# Fitting a minibinder to the side of a helical bundle

The side of a helical bundle poses a mixed chemical problem. Nonpolar side chains lie beside charged ones, so a binder must shield the former from water without leaving the latter buried and unpaired. The target here is a bacterial four helix bundle protein, and its partner is a 65-residue minibinder with three helices.

Target sequence: MRVKTHKDLDIWKEGIEIVTTVYELTKTFPDFEKYGLTSQMQRAAVSIPSNIAEGAARNSKKEFIQFIYVALGSLSELETLLIISKKLNYLSDERYKLINNKIVDLRKKMLNFLKYLREKCELK

Starting design: SIDSMSREEAIEEFDEELDEFVEELEELGEFSDEDIEEFAAAMRKLAEIFPKVALRLLRAFRGRR

A model of the two together, with the target as the first chain:
Amino acid sequence: MRVKTHKDLDIWKEGIEIVTTVYELTKTFPDFEKYGLTSQMQRAAVSIPSNIAEGAARNSKKEFIQFIYVALGSLSELETLLIISKKLNYLSDERYKLINNKIVDLRKKMLNFLKYLREKCELK
Amino acid sequence: SIDSMSREEAIEEFDEELDEFVEELEELGEFSDEDIEEFAAAMRKLAEIFPKVALRLLRAFRGRR
């Protein structure tokens, strides 16, 4: 068992919701994007909760911090791909706003959790 | 491996492993019943669409090797 705090479970839940939303949104993308934007967005989305889970499974807050940074990078990649998808008219403004709000909320929680972990490492 | 599973096999394995994980979370006593149910519902919604992805994530959450 690796889940230790309420923050871990909430961040996991929100990461899963982003994955589900991205897979649902990309169902309507053109078929020629199957190995392009669709694949890239789905990979970036899955990487977010996957890296959070991998970090939580380690016995080191220092390692957990590194996995959170990787997950934040994947979140930023997904954000860029969503902007591109909107500019290509694959996403309505309403659908874009929905997923963008989820990204903003998750980023805030991850950054707050990162601050918590860094403080614990520095206190030793 | 998960990749070799049929869709039906992945769903069956996911359901079993999620039930086990929910019991583990309940035994910790650190989470409300509502938080656990919201997490489980999010996992089940993903599994309805992409059961292999859901199973892979669930195993990562459990730390299974």

At the start, the binder's Phe21, Phe39 and Phe61 gather around target Trp12, and binder helix 2 runs across target Ile16. Every structure and contact described here is a prediction, and each gain or loss in binding is calculated rather than measured. Each design is made from the current lead, initially the starting sequence, and compared with it.

## Design 1: Glu38 to Arg

Changing Glu38 to Arg is predicted to make binding far worse. In the lead, this helix 2 glutamate forms a salt bridge with target Lys13. The variant cannot be placed reliably, but a likely cause is that arginine replaces an attraction with repulsion between positive charges.

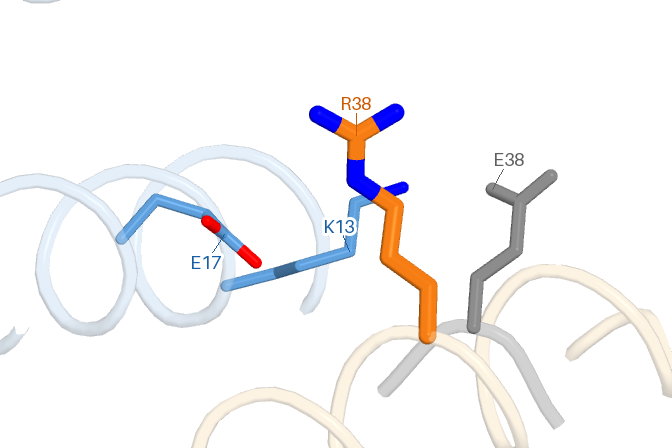
Glu38 to Arg near target Lys13 and Glu17, with the old side chain in gray, the new one in orange and target residues in blue. Throughout, dashed lines are the polar contacts of just the one model drawn; the description keeps to bonds found in a majority of the models.

## Design 2: Leu57 to Gly

With Leu57 to Gly, the design ranks worse. The leucine, on helix 3, rests against target Pro49 and Ser50, and without it the binding geometry is uncertain. Glycine has no side chain to cover that surface and may also loosen the helix.

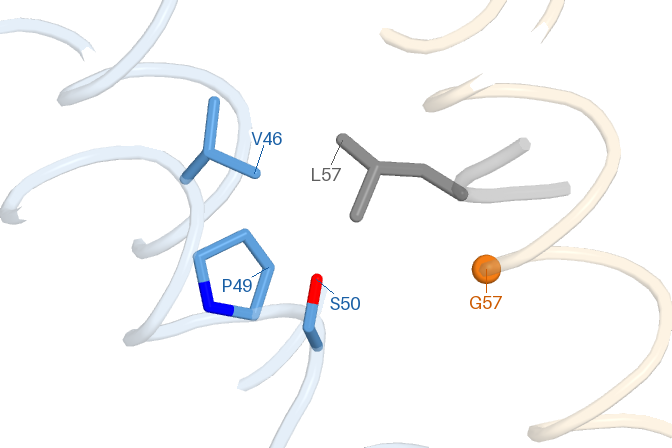
Leu57 to Gly, with target Val46, Pro49 and Ser50.

## Design 3: Ala42 to Val

The substitution Ala42 to Val is disfavored by the calculation. Alanine's methyl group on helix 2 meets target Ile16, while the valine version has no dependable pose. Its branched side chain may crowd this spot, and it generally suits a helix less well.

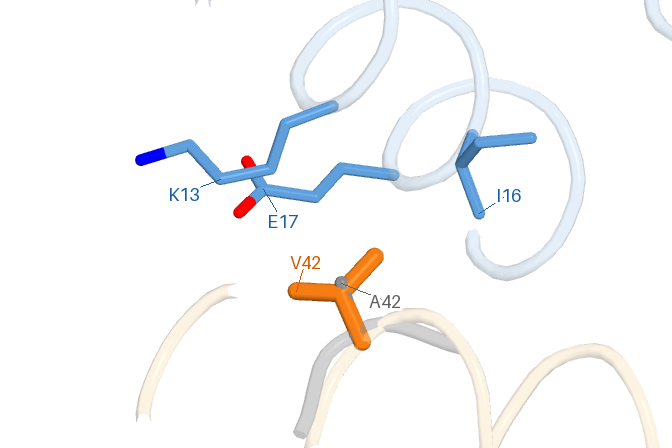
Ala42 to Val beside target Lys13, Ile16 and Glu17.

## Design 4: Leu46 to Lys

Leu46 to Lys makes the modelled interaction much weaker. From helix 2, the leucine covers target Ile16, Val19 and Thr20. Where lysine would sit is unclear, but burying its charge against this largely nonpolar patch would probably be costly.

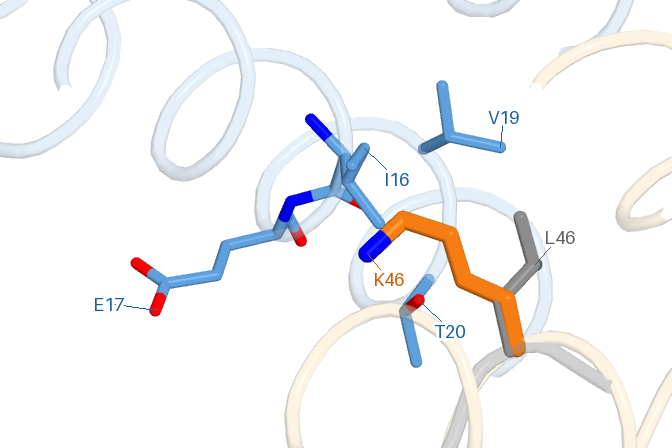
Leu46 to Lys, overlaid on the lead's pose, with target Ile16, Glu17, Val19 and Thr20.

## Design 5: Phe61 to Leu

The design carrying Phe61 to Leu is far inferior by the score. The phenyl ring on helix 3 lies among target Trp12, Ile16, Pro49 and Ala53. No trustworthy arrangement emerges with leucine, suggesting that hydrophobicity alone cannot replace a broad, flat ring.

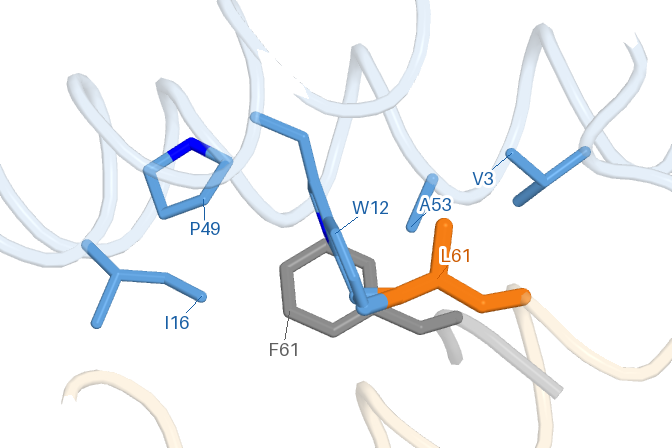
Phe61 to Leu among target Trp12, Ile16, Pro49 and Ala53.

## Design 6: Arg62 to Asp

After Arg62 to Asp, the minibinder is predicted to bind worse. This helix 3 arginine has no persistent partner on the target, and the variant's placement is uncertain, so the contacts do not explain the loss.

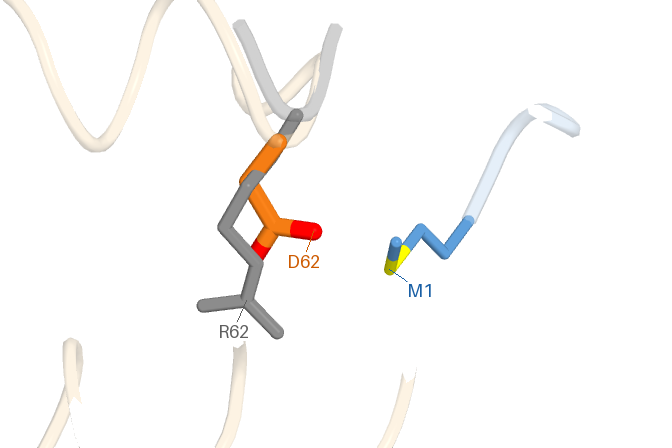
Arg62 to Asp, shown with target Met1.

## Design 7: Met43 to Leu

Met43 to Leu ranks better, and this design replaces the starting sequence as the current lead. Both side chains reach from helix 2 to target Ile16, so no new partner accounts for the gain. Leucine is less flexible and may give up less freedom on settling there.

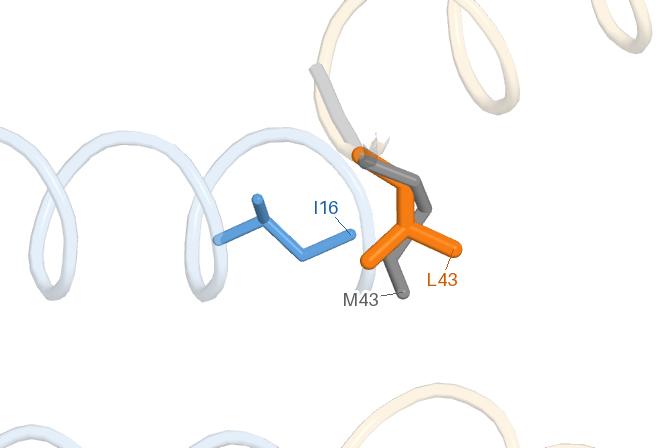
Met43 to Leu next to target Ile16.

## Design 8: Phe31 to Leu, Asp35 to Glu and Phe61 to Val

Together, Phe31 to Leu, Asp35 to Glu and Phe61 to Val are strongly disfavored by the calculation. In the lead, the binder's loop residue Phe31 lies against target Thr5, His6 and Leu9, Asp35 grazes target Leu9, and Phe61 occupies its site beside target Trp12.

The variant yields no reliable pose. Losing the ring at position 61 is a plausible cause, given design 5, but the three effects cannot be separated.

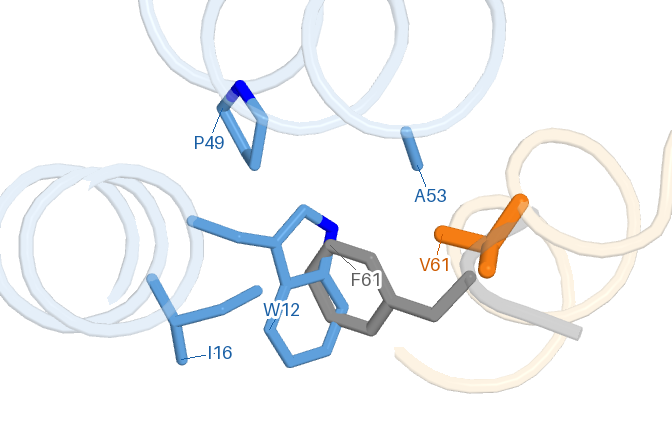
Phe61 to Val, with target Trp12, Ile16, Pro49 and Ala53.

## Design 9: Phe61 to Trp

On its own, Phe61 to Trp ranks far worse than the current lead. The larger ring keeps target Trp12 and Ala53 but trades target Ile16 and Pro49 for Lys4, Asp8, Leu9 and Ala56, adding a backbone hydrogen bond with Lys4.

Helix 2 changes partners too. The binder's Asp35, Phe39 and Leu43 pick up target His6, Lys13 and Trp12, respectively, while its Phe39 and Ala42 lose target Ile16. In this setting, the new contacts may fail to repay the poorer coverage of Ile16.

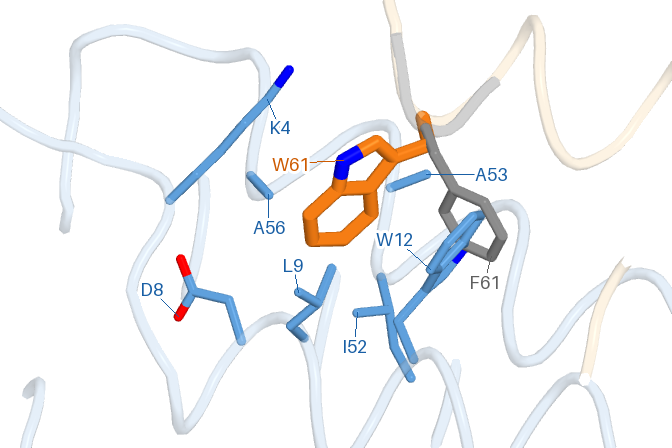
Phe61 to Trp among target Lys4, Asp8, Leu9, Trp12, Ala53 and Ala56.

## Design 10: Glu38 to Trp

With Glu38 to Trp, the modelled interaction gets far weaker. Tryptophan cannot form the salt bridge to target Lys13, and the complex is left poorly defined. Since both a positive and a bulky neutral replacement fare badly, the negative charge probably matters.

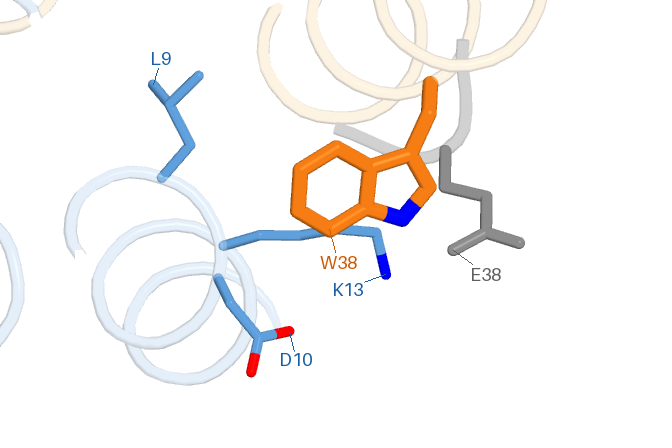
Glu38 to Trp near target Leu9, Asp10 and Lys13.

## Design 11: Phe39 to Ala

Phe39 to Ala is predicted to bind better and joins Leu43 in the current lead. The phenylalanine on helix 2 touches target Leu9, Trp12 and Ile16, whereas alanine reaches only Leu9.

The binder shifts, bringing its Glu24, Leu25 and Phe31 against target Met1, Leu9 and Lys4, respectively. Meanwhile, binder Phe50 leaves target Lys27, Val53 leaves target Tyr23, and Phe61 leaves target Ile16. Removing a bulky ring, even one with good contacts, may let the whole interface settle more comfortably.

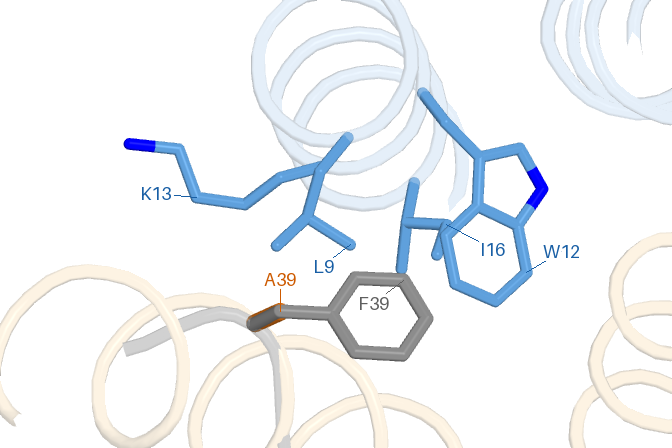
Phe39 to Ala, with target Leu9, Trp12, Lys13 and Ile16.

## Design 12: Ala60 to Leu

Ala60 to Leu is inferior by the score. The helix 3 alanine only skims target Ala53 and Ala57. Leucine instead presses on target Ser50, and binder Leu57 gains target Ile16. Covering a polar hydroxyl without offering a hydrogen bond might outweigh the extra packing.

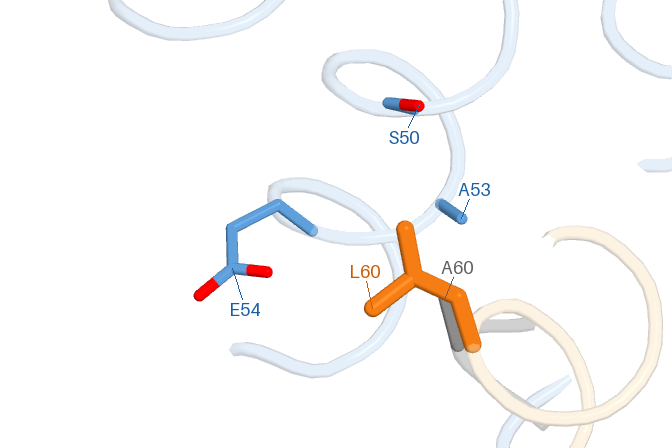
Ala60 to Leu beside target Ser50, Ala53 and Glu54.

## Design 13: Phe50 to Asn

The calculation favors Phe50 to Asn, which is carried forward. The binder's loop phenylalanine leans on target Tyr23, while asparagine hardly reaches it, and binder Glu24 loses target Met1. These losses do not explain the gain, though asparagine may better suit the turn between helices 2 and 3.

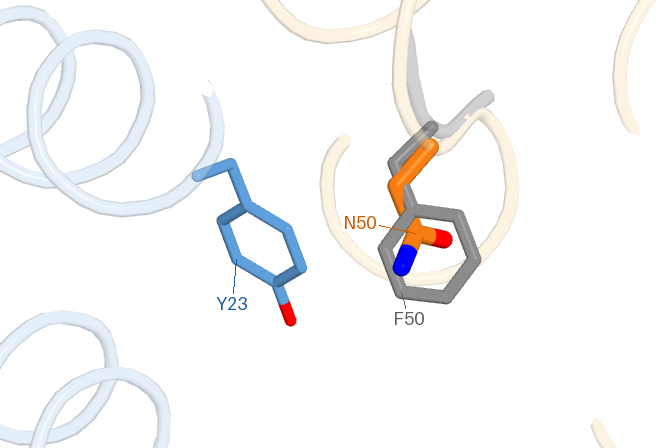
Phe50 to Asn near target Tyr23.

## Design 14: Ser6 to Thr, Phe31 to Tyr and Phe61 to Trp

Combining Ser6 to Thr, Phe31 to Tyr and Phe61 to Trp gives a design superior by the score, and all three enter the current lead. Binder position 6, in a loop, makes no lasting target contact before or after. Tyr31 keeps target His6 and Leu9, gives up Thr5, and meets Asp8 with a hydrogen bond, plausibly through its added hydroxyl.

Trp61 retains target Asp8, Leu9, Trp12 and Ala53 and adds Ala56, but loses the packing and backbone hydrogen bond with target Lys4. Elsewhere, binder Ala42 gains target Ile16, and binder Asp35 loses a hydrogen bond to target His6.

Unlike in design 9, the lead's Phe61 already sits near target Asp8 and Leu9, so tryptophan may fit with less disruption. The other substitutions could also be offsetting a cost, and none can be credited alone.

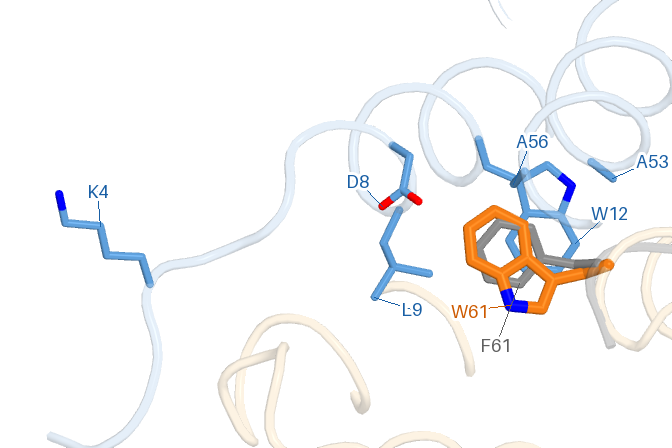
Phe61 to Trp, with target Lys4, Asp8, Leu9, Trp12, Ala53 and Ala56.

## Design 15: Ala60 to Gln

Ala60 to Gln ranks about the same, so the lead keeps alanine. Glutamine exchanges faint contact with target Ala53 and Ala57 for packing and a hydrogen bond with target Ser50, while binder Glu30 gains target Lys4. An amide may suit the serine better than leucine does, yet only repay the cost of displacing water.

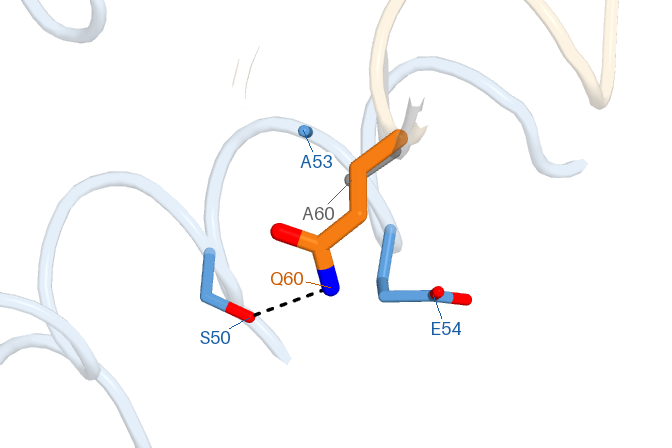
Ala60 to Gln beside target Ser50, Ala53 and Glu54.

## Design 16: Leu43 to Met

Returning Leu43 to Met leaves predicted binding essentially unchanged, and leucine stays. Either residue contacts target Trp12 and Ile16, and with methionine, binder Leu57 also reaches Ile16. Leucine's advantage in design 7 apparently depends on its surroundings.

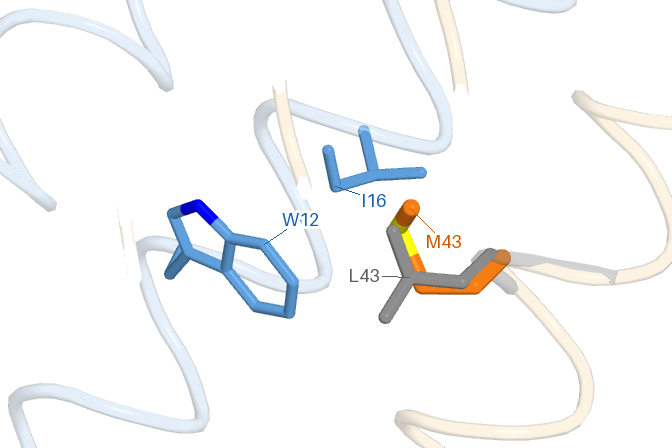
Leu43 to Met next to target Trp12 and Ile16.

## The resulting minibinder

Design 14 is the best overall. It ranks far better than the start and has a confidently predicted interface. It carries Ser6 to Thr, Phe31 to Tyr, Phe39 to Ala, Met43 to Leu, Phe50 to Asn and Phe61 to Trp.

Final sequence: SIDSMTREEAIEEFDEELDEFVEELEELGEYSDEDIEEAAAALRKLAEINPKVALRLLRAWRGRR

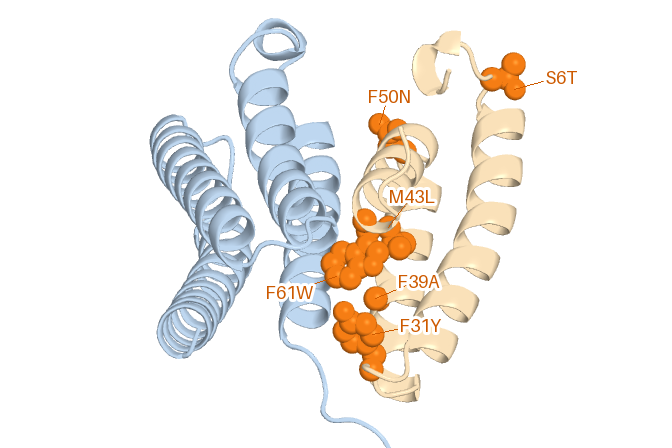
The whole final complex, with the target in pale blue, the binder in pale orange and side chains that differ from the start as orange spheres.

## What this target wants from a binder

The predictions favor a nonpolar face over target Leu9, Trp12 and Ile16 and their neighbors. On the binder, that means leucine at 46 and 57, leucine or methionine at 43, and an aromatic ring at 61, where tryptophan is favored only as part of a combination in the shifted pose. Binder Phe21 and Leu25 complete this face but are untested.

Among polar contacts, the calculation prefers binder Glu38 opposite target Lys13, and the top design pairs binder Tyr31 with target Asp8. It also favors small side chains at binder positions 39 and 42 and asparagine at 50, while alanine suffices at 60.

The changes to avoid, by these predictions, are removing the acid at 38, putting a charge at 46, stripping the side chain from 57 and replacing the ring at 61 with an aliphatic group. Added nonpolar bulk at 42 or 60 and aspartate at 62 are disfavored as well.